The target is a cyanovirin-N domain-containing protein from Oscillatoriales: MNKMTKLGNILKKTMKLMSLLALIFSLYQFPALAGDFSKTCKNISLENETIVEAQCKRISGNFVPAAVNLNNCIENRNGGLRFGGDKFIFTCKPPLLYDETGLTASCRNYDGNYVPSLLNLDEGITNNDGLLECD

The starting binder is a nanobody: QVQLVESGGGLVQAGGSLRLSCAASRSISPYTLMGWYRQAPGKQRELVADILFTGMTKYADSVKGRFTIARDNAKNTAYLQMNSLKPEDTAVYYCNARNLFGDIGDLWGQGTQVTVSS

Predicted complex (target, then binder):
């Protein structure tokens, strides 16, 4: 009967509730959405230039300390901060958070000039049951 | 040296609107963050709104939904549209510019008075 393996289990949850997005929003049934960590984390700060620290909500509802090193998942490509690479800190300075989720820095482009850049951290950081992870 | 000059203040009745302007004497491109602060008599200067070089904005909770900040880099000008004004918005409003990434100190305007009568 349950031929759909693990995918079938996920779809069963969602298909039973074809109603609105408020689709029985149960804090205990939904992990944080991919990206958008700021919706389930608070007290977000940037430490030591590359470490995002926050208090992040677990599926249980408890807030726990969490951190992620942005230098392991953000690159500078031609003066632009981007997820999917690493080592941005060596060519971007100084990194700052604007409004908790905007990573901004002056980054070196291919011409050797430093230009301002902004990356929305909600585009690539996820709170996974109290653990901050780059996507 | 860049100078900031505020204008657009004045006396307005509660519920009214004002538009403040902050004109810079030279290019504002080195100033990655521009903002408006206000200070009422006997109180500390407080942030009202600021805007990054990208257009990303931040507002004080007390003005969110009523005030809108904008910048026009071609005109070297920042604006604060203030709607639904309240007597508690009465203050001197100051324009500020800073470079988040360099050693250039903040620039401040001389201020423009906003008075909201009840």
């Amino acid at each position: 009967m349950n031929k759909m393996t693990k995918l079938g289990n996920i779809l069963k949850k969602t298909m039973k509730l074809m109603s609105l997005l408020a689709l029985i929003f149960s804090l205990y049934q939904f992990p944080a959405l991919a990206g958008d960590f700021s919706k389930t984390c608070k007290n977000i700060s940037l430490e030591n230039e590359t470490i995002v620290e926050a208090q992040c909500k677990r599926i249980s509802g408890n807030f726990v300390p969490a951190a992620v090193n942005l230098n392991n998942c953000i690159e500078n490509r031609n003066g632009g901060l981007r997820f999917g690479g690493d080592k941005f800190i060596f060519t971007c300075k100084p990194p700052l958070l604007y409004d908790e989720t905007g990573l901004t820095a002056s980054c070196r482009n291919y011409d050797g000039n430093y230009v301002p850049s902004l990356l929305n951290l909600d585009e690539g950081i996820t709170n996974n049951d109290g653990l901050l992870e780059c996507d | 040296q860049v100078q900031l000059v505020e204008s657009g203040g004045g006396l307005v009745q509660a519920g009214g609107s004002l538009r403040l302007s902050c004109a810079a004497s030279r290019s504002i491109s080195p100033y990655t963050l521009m903002g408006w602060y206000r200070q009422a008599p006997g109180k500390q200067r407080e942030l009202v709104a600021d805007i990054l070089f990208t257009g990303m904005t931040k507002y004080a909770d007390s003005v969110k939904g009523r005030f809108t900040i904008a910048r026009d880099n071609a005109k070297n000008t920042a604006y604060l549209q203030m709607n639904s004004l309240k007597p508690e918005d009465t203050a001197v409003y100051y324009c500020n510019a800073r470079n988040l990434f360099g050693d250039i100190g903040d620039l401040w305007g001389q201020g423009t008075q906003v008075t909201v009568s009840s």

The site is a patch of strands and adjoining loops. The binder's CDR2 gathers around target Tyr98 and Leu118, while all three CDRs meet at target Pro116. Residues are numbered sequentially along each chain, not by an antibody scheme. Every structure and binding outcome here comes from computation, not experiment. Each variant is made from, and compared with, the best design so far, called the incumbent.

## Variant 1: position 102

Isoleucine goes in place of binder Gly102, a CDR3 residue with no stable target contact. Predicted affinity increases, and the mutation is kept. Isoleucine makes no lasting contact either, so contacts do not explain the gain; it may restrict the loop's flexibility.

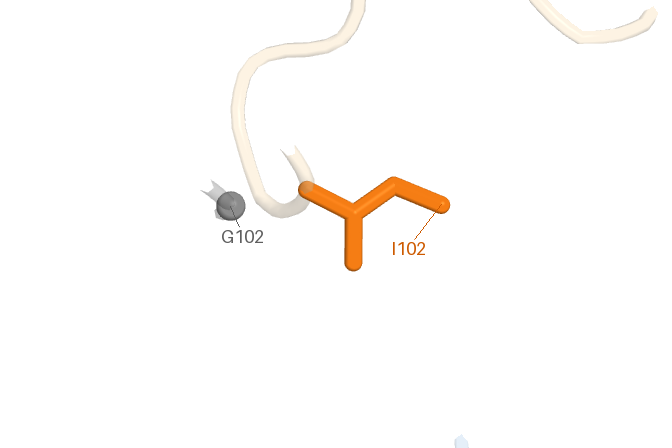
Isoleucine (orange) in place of binder Gly102 (gray), with no target residue (otherwise blue) near enough to draw. These views use one predicted model apiece and draw its polar contacts as dashes; the text counts only contacts that most of the models share.

## Variant 2: position 100

This variant has proline in place of Leu100, which grazes target Leu96 from CDR3. It is a much poorer predicted binder and is dropped. The model cannot place it reliably, perhaps because proline's constrained backbone distorts the loop.

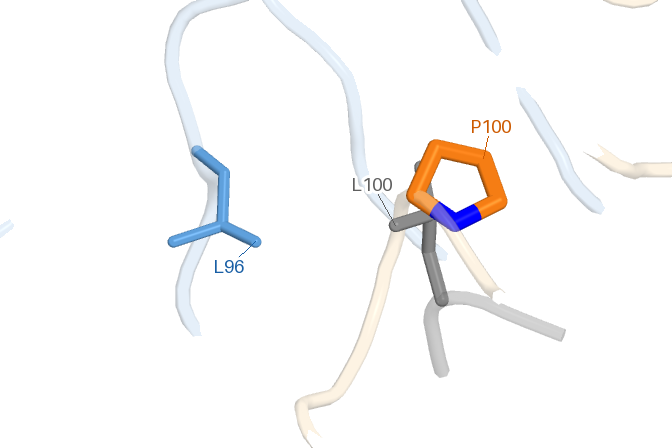
Proline in place of binder Leu100, with target Leu96.

## Variant 3: position 52

In CDR2, methionine goes in place of Leu52, which rests against target Tyr98 and Leu118. The variant is more likely to bind, by the model, and becomes the incumbent. Methionine keeps both contacts and adds target Thr104, suggesting that a longer, flexible chain fills the space better. Nearby, binder Met56 gains target Thr101, while binder Thr54 loses target Leu118.

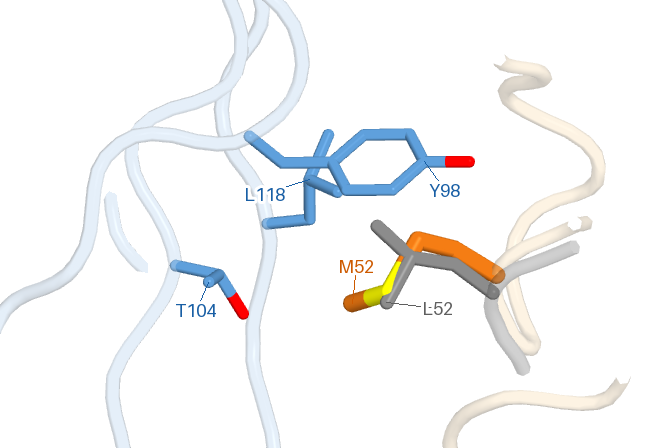
Methionine in place of binder Leu52, with target Tyr98, Thr104 and Leu118.

## Variant 4: position 53

Leucine is tried in place of Phe53, a CDR2 residue lying against target Pro116 and Ser117. Predicted affinity decreases sharply, so phenylalanine stays. No dependable binding geometry emerges. Aromatic rings often stack well on proline, which leucine probably cannot imitate.

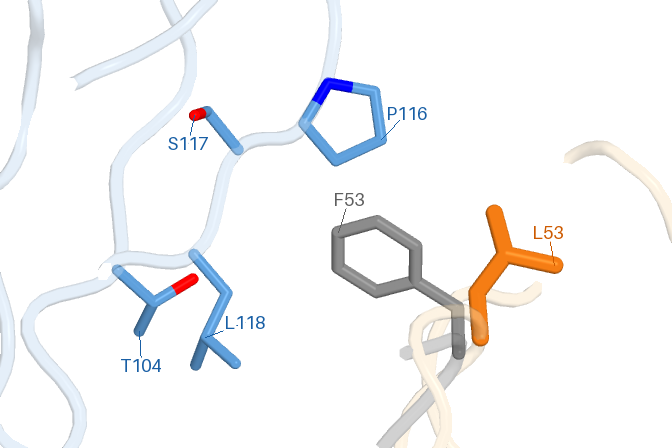
Leucine in place of binder Phe53, with target Thr104, Pro116, Ser117 and Leu118.

## Variant 5: position 52

Tyrosine goes in place of binder Met52, which touches target Tyr98, Thr104 and Leu118. By the model, this variant is far less likely to bind, and methionine remains. Tyrosine retains those partners and hydrogen-bonds to Thr104, but binder Phe53 loses target Ser117. The rigid ring may crowd its neighbours.

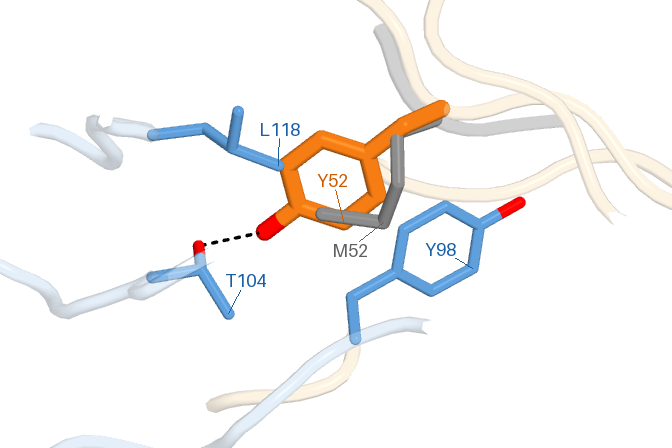
Tyrosine in place of binder Met52, with target Tyr98, Thr104 and Leu118.

## Variant 6: position 56

The mutation is tryptophan in place of Met56 in CDR2. Methionine touches target Tyr98, Thr101, Gly102 and Leu118, with a backbone hydrogen bond to Tyr98. The result is a better predicted binder and the new incumbent. Tryptophan preserves these interactions, reaches target Asn120 and Asp99, and hydrogen-bonds to the latter; binder Thr54 also regains target Leu118. A broad ring carrying a hydrogen-bond donor seems to suit this partly polar surface.

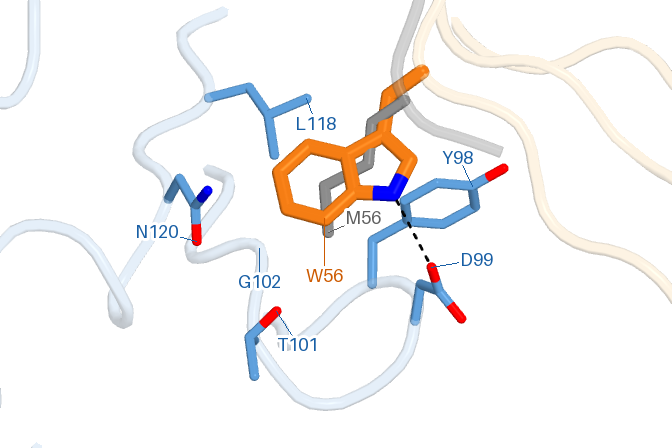
Tryptophan in place of binder Met56, with target Tyr98, Asp99, Thr101, Gly102, Leu118 and Asn120.

## Variant 7: position 32

In CDR1, isoleucine goes in place of Thr32, which touches target Pro116. Predicted affinity is essentially unchanged, and the incumbent stands. Isoleucine meets the same proline, and binder Phe101 picks up target Leu96, without evident benefit.

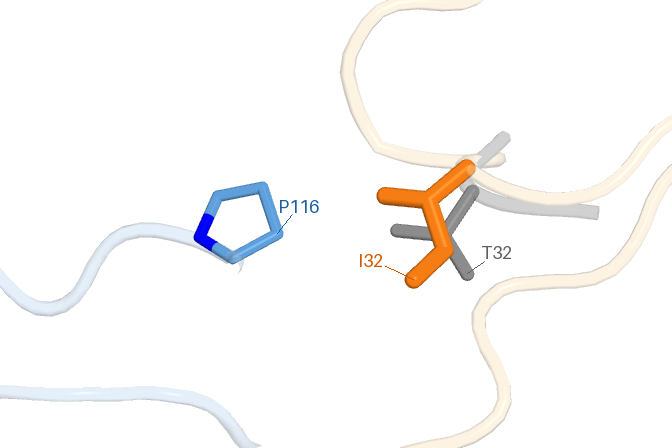
Isoleucine in place of binder Thr32, with target Pro116.

## Variant 8: position 53

Leucine again goes in place of binder Phe53, now with Trp56 present. The phenylalanine still lies against target Pro116 and Ser117. A large decrease in predicted affinity rules the variant out. Leucine only brushes Pro116, and other interactions disappear: binder Thr32 with target Pro116, binder Thr54 with target Leu118, and binder Trp56's hydrogen bond to target Asp99. The ring may therefore help seat the wider interface.

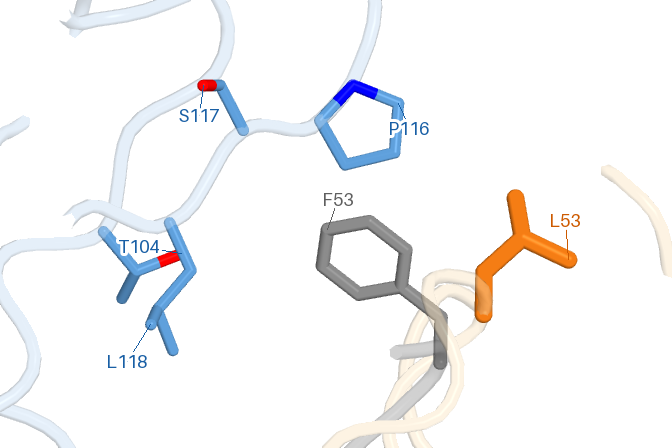
Leucine in place of binder Phe53, with target Thr104, Pro116, Ser117 and Leu118.

## Variant 9: position 31

This variant carries arginine in place of Tyr31, a CDR1 residue without persistent target contact. The model rates it much less likely to bind, and it is set aside. Its placement is uncertain, and contacts offer no explanation; tyrosine might support the loop's shape.

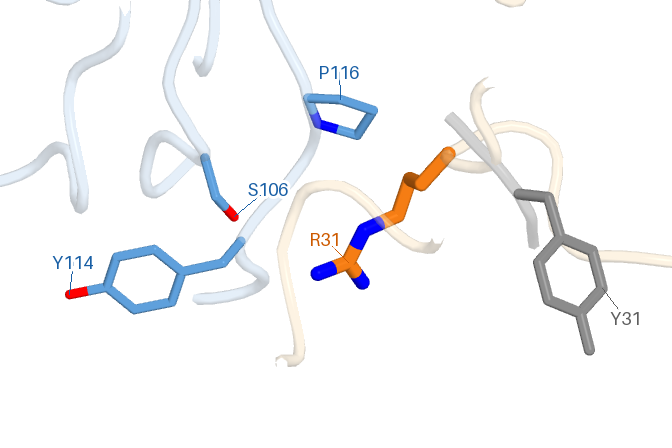
Arginine in place of binder Tyr31, overlaid on the incumbent's pose, with target Ser106, Tyr114 and Pro116.

## Variant 10: position 58

Threonine goes in place of Lys58 in CDR2, which touches target Tyr98 and Asp99 and shares a backbone hydrogen bond with Tyr98. Predicted affinity decreases greatly, so lysine is retained. The variant has no reliable docking. Threonine probably lacks the reach, and perhaps the positive charge, that suit a position beside aspartate.

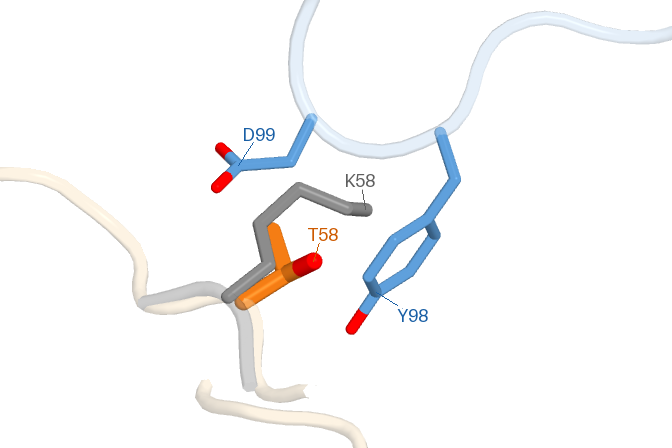
Threonine in place of binder Lys58, overlaid on the incumbent's pose, with target Tyr98 and Asp99.

## Variant 11: position 55

Serine is tried in place of Gly55, a CDR2 residue with no consistent target contact. This gives a far poorer predicted binder, and glycine stays. Serine also stays clear of the target, but binder Met52 loses target Thr104, binder Thr54 loses target Leu118, and binder Trp56 no longer hydrogen-bonds to target Asp99. Glycine may permit a turn that positions these neighbours.

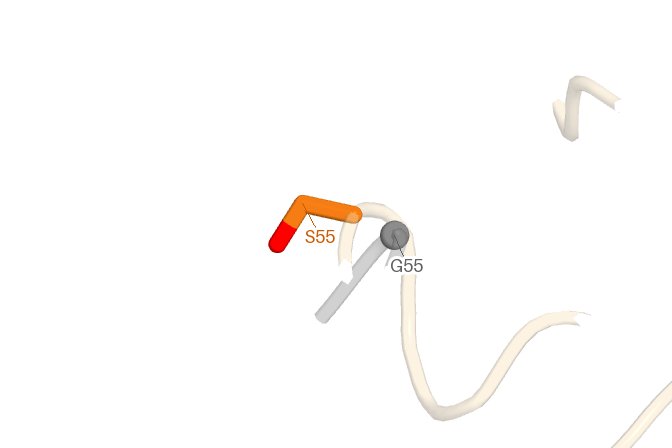
Serine in place of binder Gly55, with no target residue near enough to draw.

## Variant 12: position 56

Phenylalanine goes in place of binder Trp56, which covers target Tyr98, Asp99, Thr101, Gly102, Leu118 and Asn120. Binding becomes much less likely, by the model, and the incumbent holds. Phenylalanine keeps most of the packing but loses Asp99 and the backbone hydrogen bond to Tyr98; binder Thr54 also leaves target Leu118. An aromatic ring alone appears insufficient.

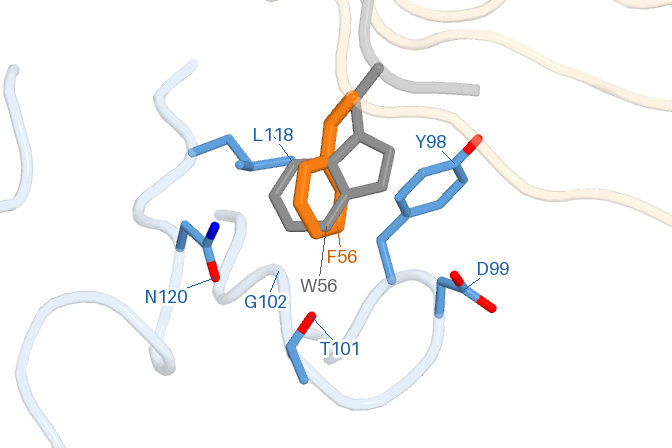
Phenylalanine in place of binder Trp56, with target Tyr98, Asp99, Thr101, Gly102, Leu118 and Asn120.

## Variant 13: position 56

Next comes tyrosine in place of binder Trp56, which spans that same patch and hydrogen-bonds to target Tyr98 and Asp99. Predicted affinity decreases steeply, so tryptophan remains. Tyrosine hydrogen-bonds to target Thr101 but loses both original bonds, and binder Thr54 again loses target Leu118. Tryptophan's shape and the position of its donor both seem to matter.

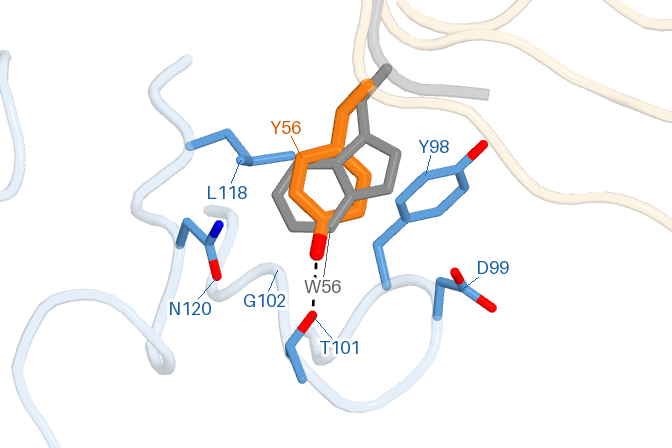
Tyrosine in place of binder Trp56, with target Tyr98, Asp99, Thr101, Gly102, Leu118 and Asn120.

## Variant 14: position 52

Glutamine goes in place of binder Met52, which sits among target Tyr98, Thr104 and Leu118. The variant is a much poorer predicted binder and is discarded. The model finds no convincing arrangement. Glutamine is similar in length, so burial of its polar amide is the likely problem.

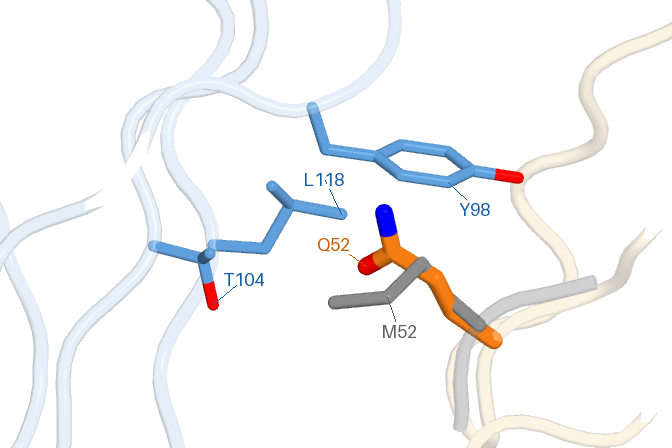
Glutamine in place of binder Met52, overlaid on the incumbent's pose, with target Tyr98, Thr104 and Leu118.

## Variant 15: position 32

This variant has glutamate in place of binder Thr32, which contacts target Pro116. It is about as likely to bind, by the model, and threonine stays. Glutamate keeps the contact, and binder Phe101 gains target Leu96. The position appears to tolerate quite different chemistries.

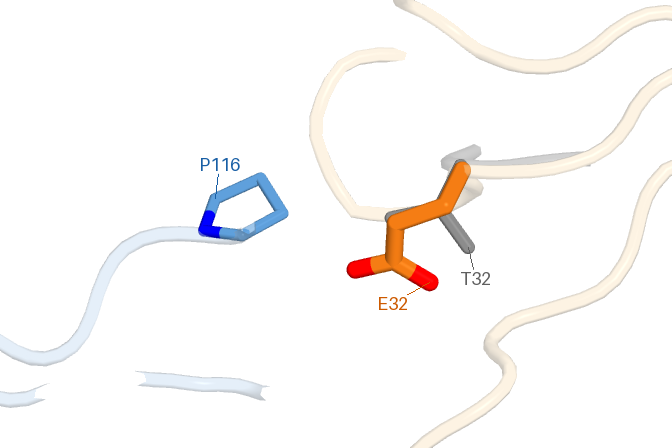
Glutamate in place of binder Thr32, with target Pro116.

## Variant 16: position 50

In CDR2, tyrosine goes in place of Asp50, which holds target Tyr98 through packing and hydrogen bonds, including a backbone bond. Predicted affinity decreases markedly, and the mutation is dropped. No trustworthy complex is modelled. The bulky ring probably cannot reproduce aspartate's compact bonding geometry.

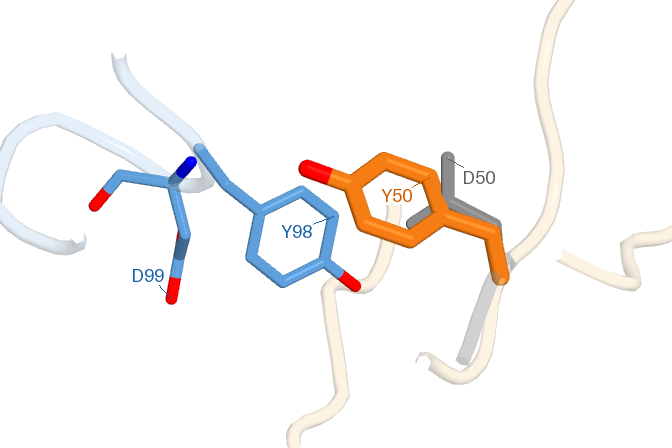
Tyrosine in place of binder Asp50, overlaid on the incumbent's pose, with target Tyr98 and Asp99.

## Variant 17: position 50

Phenylalanine is tried in place of binder Asp50, the hydrogen-bonding partner of target Tyr98. A far poorer predicted binder results, so aspartate stays. The binding geometry is again uncertain. With or without a hydroxyl, a ring seems unsuitable here, though added bulk and lost bonding cannot be separated.

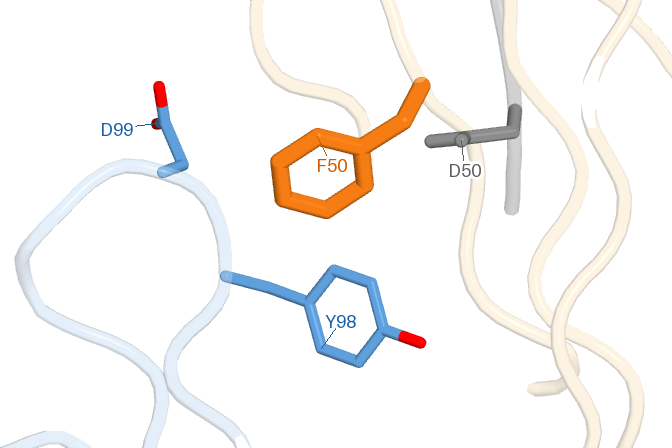
Phenylalanine in place of binder Asp50, with target Tyr98 and Asp99.

## What the target wants

The best design overall is: QVQLVESGGGLVQAGGSLRLSCAASRSISPYTLMGWYRQAPGKQRELVADIMFTGWTKYADSVKGRFTIARDNAKNTAYLQMNSLKPEDTAVYYCNARNLFIDIGDLWGQGTQVTVSS

It carries isoleucine in place of Gly102, methionine in place of Leu52 and tryptophan in place of Met56. It is a far better predicted binder than the starting nanobody, although confidence in its modelled interface is only moderate.

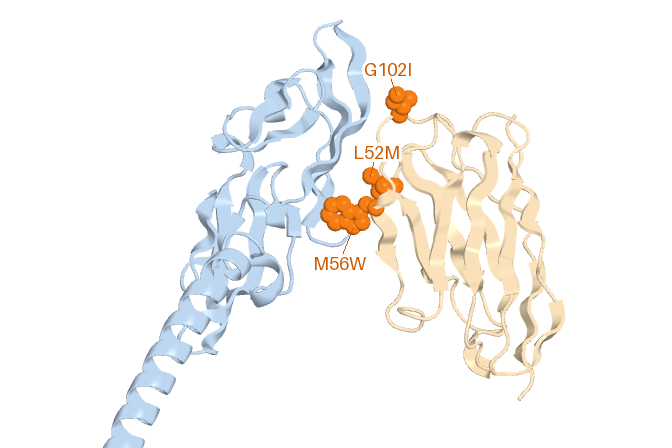
The final complex, with the target pale blue, the binder pale orange and the mutated side chains as orange spheres.

The predictions favor a CDR2 fitted closely around target Tyr98 and Leu118. On the binder, this means a compact hydrogen-bonding aspartate at 50, a flexible nonpolar methionine at 52, tryptophan at 56 to combine broad packing with a bond to target Asp99, and a long, positive lysine at 58. Target Pro116 is met by the aromatic rings of binder Phe53 and Phe101. The latter also covers target Pro94 and Thr104 through Ser106, but no variant tests it. Binder position 32 accepts threonine, isoleucine or glutamate about equally.

Binder residues without steady contacts matter too: the model prefers isoleucine to glycine at 102, glycine to serine at 55, and tyrosine to arginine at 31. It disfavors aromatic rings at 50, tyrosine or glutamine at 52, leucine at 53, smaller rings at 56, threonine at 58 and proline at 100. As tyrosine at 52 and 56 suggests, a new hydrogen bond need not raise predicted affinity when the surrounding fit suffers.